Nanobody variants against a polyubiquitin-like protein

The binder covered a β-sheet face of a polyubiquitin-like protein from jawed vertebrates (Gnathostomata), together with the adjoining loops. Isoleucine, leucine and valine side chains formed a hydrophobic patch there, bordered by arginines and other polar residues. All structures were generated by a model, and effects on binding were predicted by scoring those interfaces, not measured.

Target sequence, possibly a single domain: MGKIFQVIIYGLRDEKIIIDLGSTEEEMNNTTVLELKTKIVLRLPGNSDSPEDLRLIFANKELKDSAKLSDYQIKDNSVILMILRLPGKN

Starting nanobody: QLQLVESGGGLVQAGGSMRLSCAASGSISDYAMGWHRQAPGKQRELVAAIYEEDTDYDDSVKGRFTISRDNTKNTVYLQMNSLKVEDTAVYYCARFRVTPTGYRTYWGQGTQVTVSS

The predicted pose of the binder on its target:
Amino acid sequence: MGKIFQVIIYGLRDEKIIIDLGSTEEEMNNTTVLELKTKIVLRLPGNSDSPEDLRLIFANKELKDSAKLSDYQIKDNSVILMILRLPGKN
Amino acid sequence: QLQLVESGGGLVQAGGSMRLSCAASGSISDYAMGWHRQAPGKQRELVAAIYEEDTDYDDSVKGRFTISRDNTKNTVYLQMNSLKVEDTAVYYCARFRVTPTGYRTYWGQGTQVTVSS
């Protein structure tokens, strides 16, 4: 009976990661961008990445950490591009 | 319709340097851009990518290759130093496009880089 709400994350190396955001639309809508980044990092190989190292792009807009996914009209099965910052570039 | 045109390829001796350019027919400012390469008999693979000032490189080229962009000229560059024979490939410029429901890549025609020993 349960539906799983999810988003699809692509990386620039053709990575594809599906992130589960809960069983209700309310759970997905109230997920913050930072929470999403945390979930993505757990799926990436390596042990040195942090959510701060990810940039997420939806519909040509970069997502701000403190915002909710619903602030960007992200819905079930929305597609998001991730960009990993290089350590020490800044 | 977006066009990406690569230039600057050719023959170079191992240990040498070469700079590739990619001229876009439209704005690149809001897009991630990249260079891919395809050696004979191999799949096309990402070499370097850039979004704003953030860059990413394949491990095989880190420290040797540098991607950069000039948004006022709608141009992306790949500086290649300390070239090796295994860098021989056709190099393709790419623009990445993400929509709410999909992901696709736009490709240039490619430029050949041949590194001789």

Residues are numbered sequentially along each chain, not by an antibody scheme. At the start, acidic residues in the binder's CDR2 paired with target R13, R55 and R85, while CDR3 lay across target Y10, L12, F58, V79 and L81. Every edit was made to the binder, using the best design so far, called the baseline.

1. E52Q replaced a CDR2 glutamate that formed a salt bridge with target R55 but sat near the acidic target E62. The edit was predicted to be tolerated, and the baseline stood. Q52 hydrogen-bonded to R55, so weaker attraction may have been balanced by relief from repulsion.

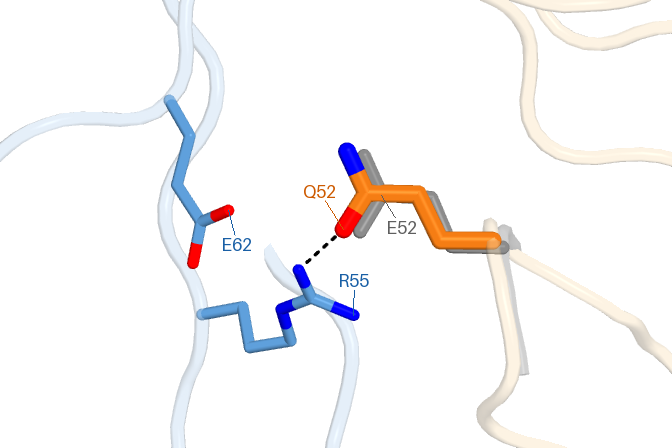
E52Q beside target R55 and E62, with the old side chain gray, the new one orange and target residues blue. Dashes in these pictures mark polar contacts in a single prediction; the text follows the consensus of the predictions, so the two can differ.

2. Y51L and E53Q changed a CDR2 tyrosine resting against target R55, I57 and I83, and a glutamate that grazed target K89. The pair ranked level with the baseline and was dropped. L51 reached the same partners, with a backbone hydrogen bond to R55, while Q53 stayed peripheral. Leucine apparently supplied enough hydrophobic surface to replace the ring.

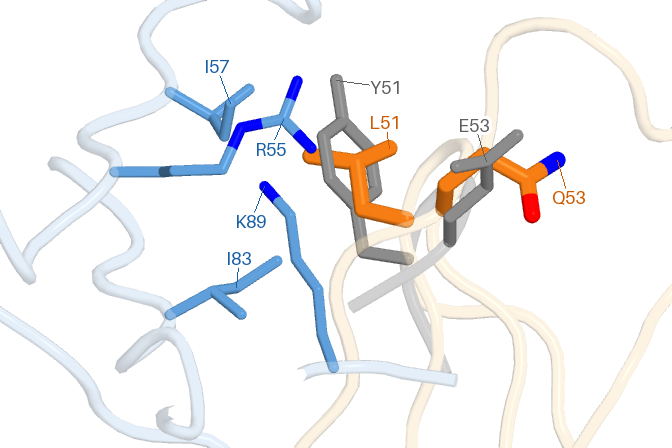
Y51L and E53Q with target R55, I57, I83 and K89.

3. Y51F and E53D removed the hydroxyl from that tyrosine and shortened the glutamate near target K89. The predicted effect was neutral, leaving the baseline in place. F51 still met target R55, I57 and I83, and D53 made no lasting contact, suggesting that the hydroxyl contributed little.

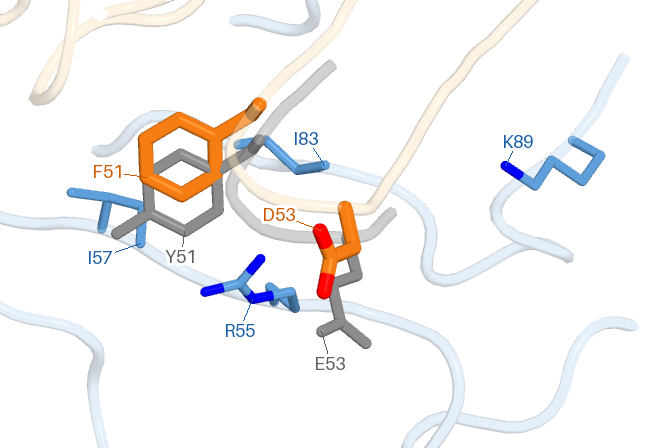
Y51F and E53D with target R55, I57, I83 and K89.

4. E52D and D54N altered the CDR2 acids paired with target R55, of which D54 also paired with target R85. The variant ranked about the same and was set aside. D52 kept its salt bridge, while N54 hydrogen-bonded to R55 and leaned on R85, perhaps compensating for the missing charge.

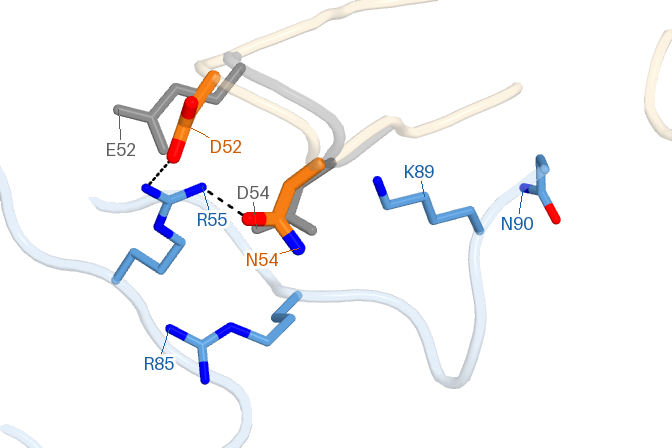
E52D and D54N with target R55, R85, K89 and N90.

5. G102A added a methyl group to a CDR3 glycine that only brushed target V79. The predicted effect was positive, and this became the baseline. A102 made equally little contact, so the contacts did not explain the gain. Alanine may have restrained the loop, since it allows fewer backbone conformations than glycine.

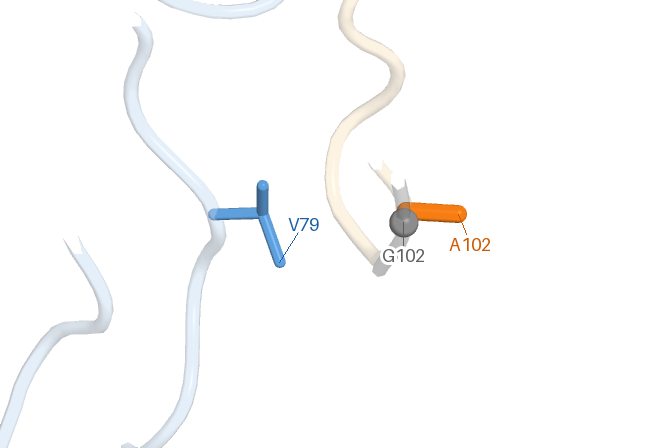
G102A near target V79.

6. F96I and P100Y came together in CDR3. F96 lay against target L12, while P100 touched target F58 and A59 and shared a backbone hydrogen bond with target V79. The result was a poorer predicted binder and was discarded. Y100 preserved the proline's contacts, but I96 scarcely reached L12. That loss was a plausible cause, although neither edit was tried alone.

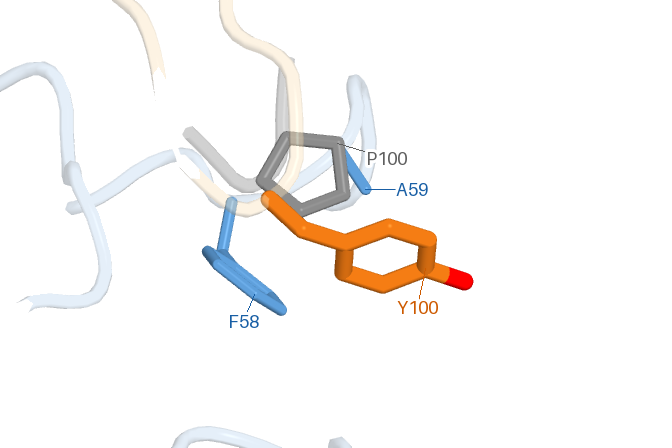
P100Y beside target F58 and A59.

7. A49V enlarged a CDR2 alanine just within reach of target L12, and E52D shortened the acid paired with target R55. Together they were predicted to be tolerated, without displacing the baseline. V49 settled against L12 and D52 retained the salt bridge, so the extra packing seemingly added little.

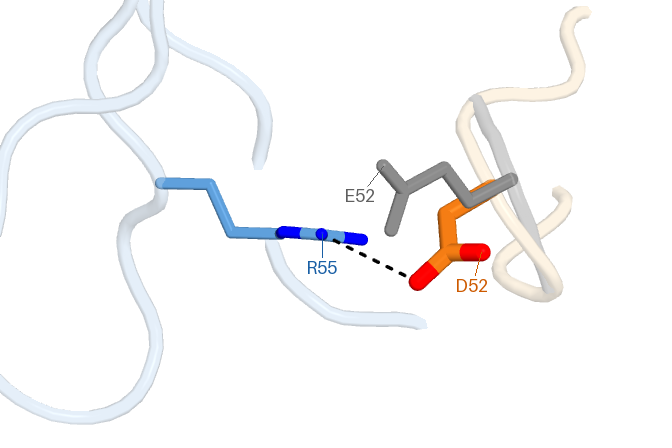
E52D beside target R55.

8. Y51N and V98Y changed residues over the hydrophobic patch: Y51 contacted target R55, I57 and I83, and V98 in CDR3 contacted target I57, V79, I80 and L81. The variant ranked far worse and was dropped. The model could not place it reliably, leaving its contacts unknown. Lost hydrophobic surface at 51, crowding at 98, or both could have been responsible.

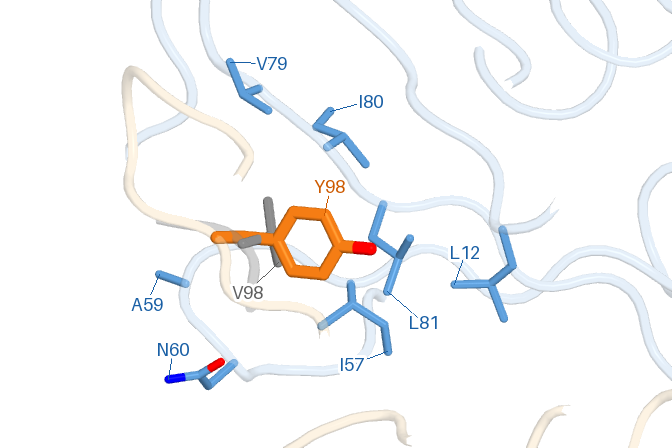
V98Y among target residues including I57, V79, I80 and L81.

9. R97K exchanged one positive side chain for another at a CDR3 position that skimmed target N60. Predicted binding was essentially unchanged, as was the baseline. K97 had no persistent partner, and the swap probably mattered little because it preserved the charge.

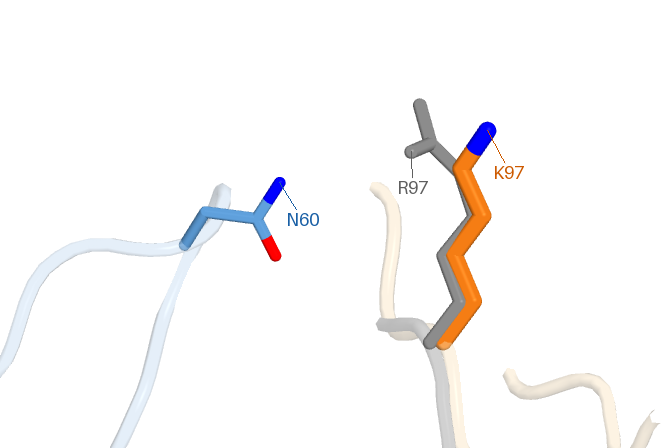
R97K near target N60.

10. A32V enlarged a CDR1 alanine that hardly reached target L12 and I83, while P100G removed the ring lying on target F58 and A59. This was a better predicted binder, and both edits were carried forward. V32 nestled against target L12, L81 and I83, whereas G100 kept only the backbone hydrogen bond to target V79. Fuller coverage of the patch may have helped, but the edits' contributions could not be separated.

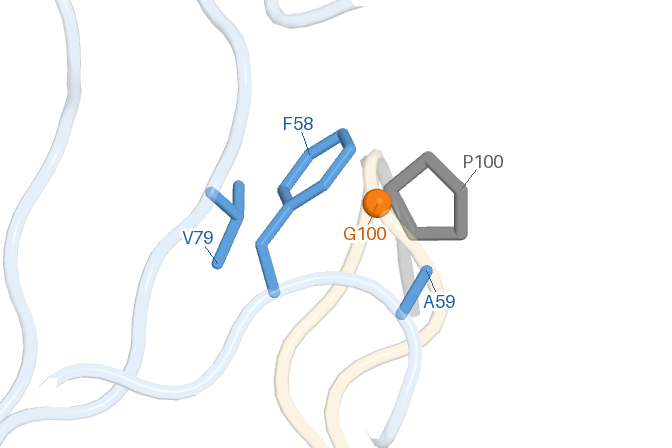
P100G with target F58, A59 and V79.

11. R97D reversed the charge of the arginine that lightly touched target N60. It was predicted to be advantageous and joined the baseline. D97 remained at the margin, and binder D54 lost its salt bridge to target R85, so direct contacts offered no explanation. A negative charge may have better suited a site bordered by arginines.

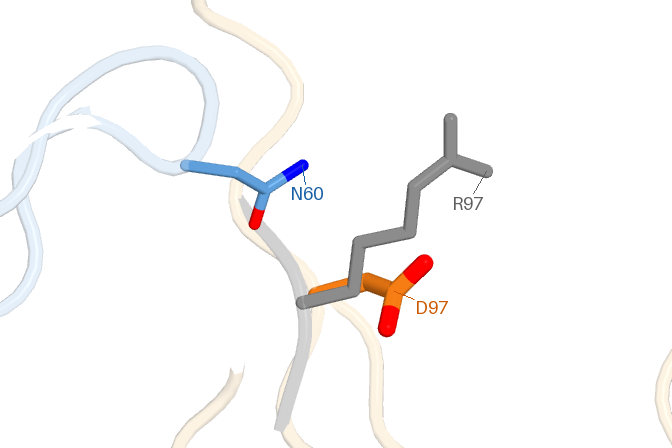
R97D near target N60.

12. E53M replaced a glutamate with no stable target partner, and D97R restored the arginine near target N60. By the model, the variant was less likely to bind, and the baseline held. Neither residue gained contacts. Because the preceding trial had isolated the opposite edit at 97, the returning positive charge was the likelier cause.

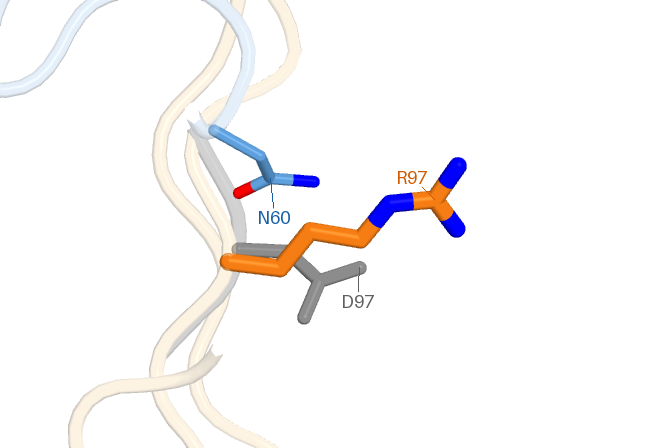
D97R near target N60.

13. V98Y and A102V added bulk to CDR3. V98 now sat against target V79, I80 and L81, its backbone hydrogen-bonded to target A59 and N60, while A102 grazed V79. The predicted effect was strongly negative, and neither edit was kept. Y98 retained the hydrogen bonds but lost I80, V102 had no steady partner, and binder Y103 left L81. The larger residues may have distorted the loop's fit, though their shares were unclear.

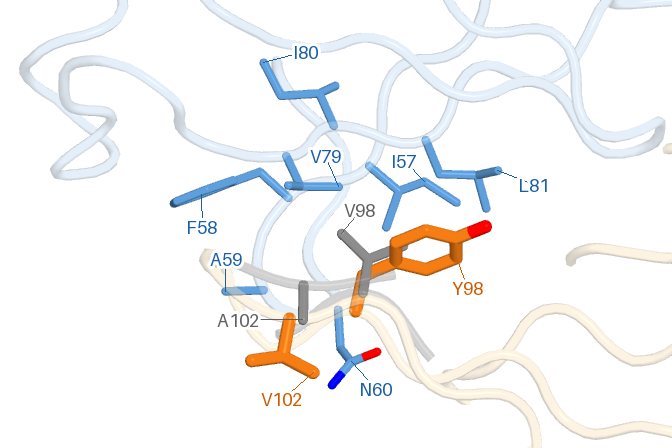
V98Y and A102V with target residues including A59, N60, V79, I80 and L81.

14. D54W put a large aromatic residue in place of an aspartate paired with target R55. It ranked alongside the baseline and was not adopted. W54 reached target L12 and I83, while binder Y57 lost its backbone hydrogen bond to target R13. New hydrophobic contact may have offset the polar losses.

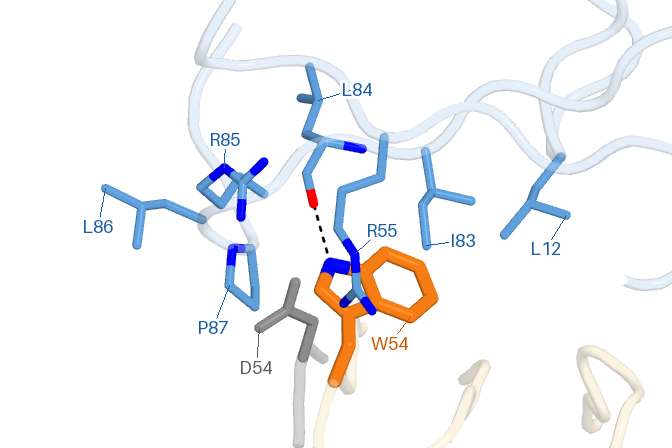
D54W with target residues including L12, R55, I83 and R85.

15. V98W alone replaced the valine seated on target V79, I80 and L81. It was predicted to be severely damaging, so valine stayed. W98 lay instead against target F58, A59 and N60, and the backbone hydrogen bonds from binder positions 98 and 100 disappeared. The indole was probably too large to fit where valine had.

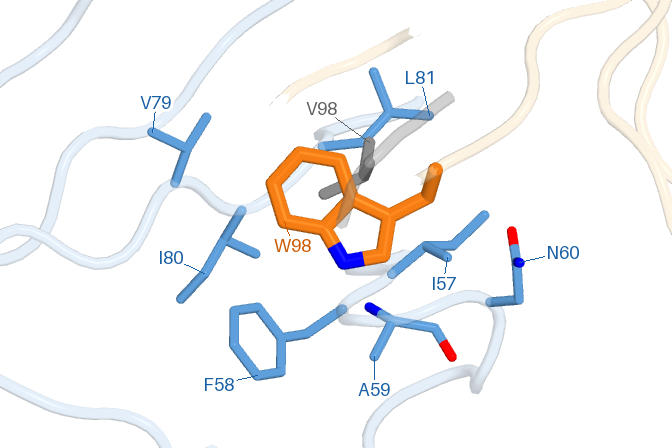
V98W with target residues including F58, A59, N60, V79 and L81.

16. E52R reversed the charge paired with target R55, and F96W enlarged the ring on target L12. The pair ranked worse and was discarded. W96 added contact with target L81 and a hydrogen bond to the L12 backbone, but R52 placed a positive charge beside R55. Repulsion may have outweighed the new contacts, although neither edit was isolated.

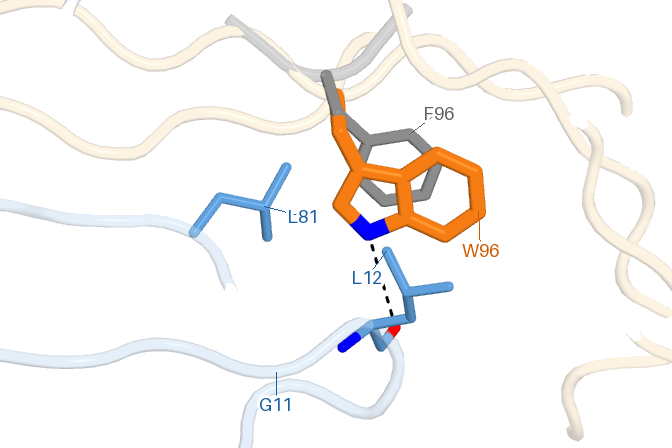
F96W with target G11, L12 and L81.

17. F96H changed the ring on target L12, and G100Y replaced the glycine whose backbone bonded to target V79. The model judged this variant more likely to bind, making it the baseline. H96 stayed on L12, and Y100 traded the hydrogen bond for packing against target F58 and A59. Binder L46 also gained contact with L12. Covering F58 and A59 while keeping L12 engaged may explain the contrast with trial 6, though the backgrounds differed and the credit belonged to the pair.

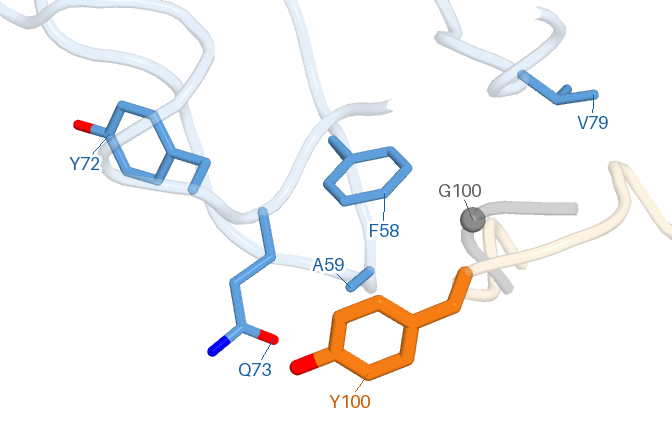
G100Y with target F58, A59, Y72, Q73 and V79.

18. D54E lengthened the acid bridging target R55 and R85, while V98Q replaced the valine that touched target I57, F58 and L81 and bonded through its backbone to target A59 and N60. This much poorer predicted binder was rejected. E54 lost both salt bridges, and Q98 lost I57 and the bonds to N60. Either the disrupted charge pairing or a polar amide on the hydrophobic patch could have been costly.

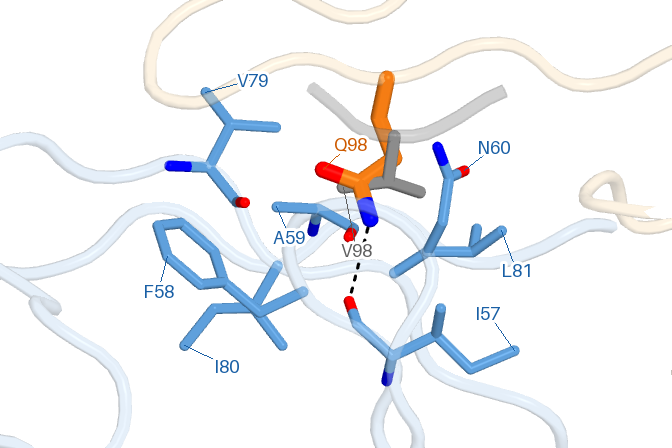
V98Q with target residues including I57, F58, A59, N60 and L81.

The best design came from trial 17 and ranked far better than the start, with a confidently modelled interface. Relative to the start, it carried A32V, F96H, R97D, P100Y and G102A.

Final nanobody: QLQLVESGGGLVQAGGSMRLSCAASGSISDYVMGWHRQAPGKQRELVAAIYEEDTDYDDSVKGRFTISRDNTKNTVYLQMNSLKVEDTAVYYCARHDVTYTAYRTYWGQGTQVTVSS

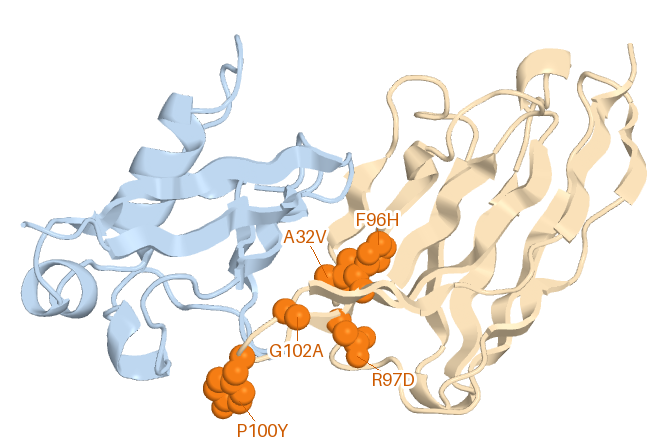
The final complex, with the target pale blue, the binder pale orange and side chains that differ from the start as orange spheres.

Overall, the predictions favored a close hydrophobic fit bordered by acidic residues. At binder position 98 they preferred a compact valine on target I57 and L81, with its backbone bonded to target A59 and N60. Every variant with a bulky or polar replacement ranked far worse, although only tryptophan was tried alone. Around it, the favored arrangement had valine at 32 and an aromatic residue or leucine at 51 on the patch, a modest ring at 96 on target L12, and tyrosines at 100 and 103 on target F58 and Y10, respectively.

At the rim, binder E52, D54 and D56 met the target's arginines, though some uncharged replacements at 52 and 54 were tolerated. The model also preferred aspartate at 97 and alanine at 102, despite their scant contact. It argued against a positive charge at 97 and, less certainly because the edits were paired, against arginine at 52, a small polar residue at 51, or losing contact between position 96 and target L12.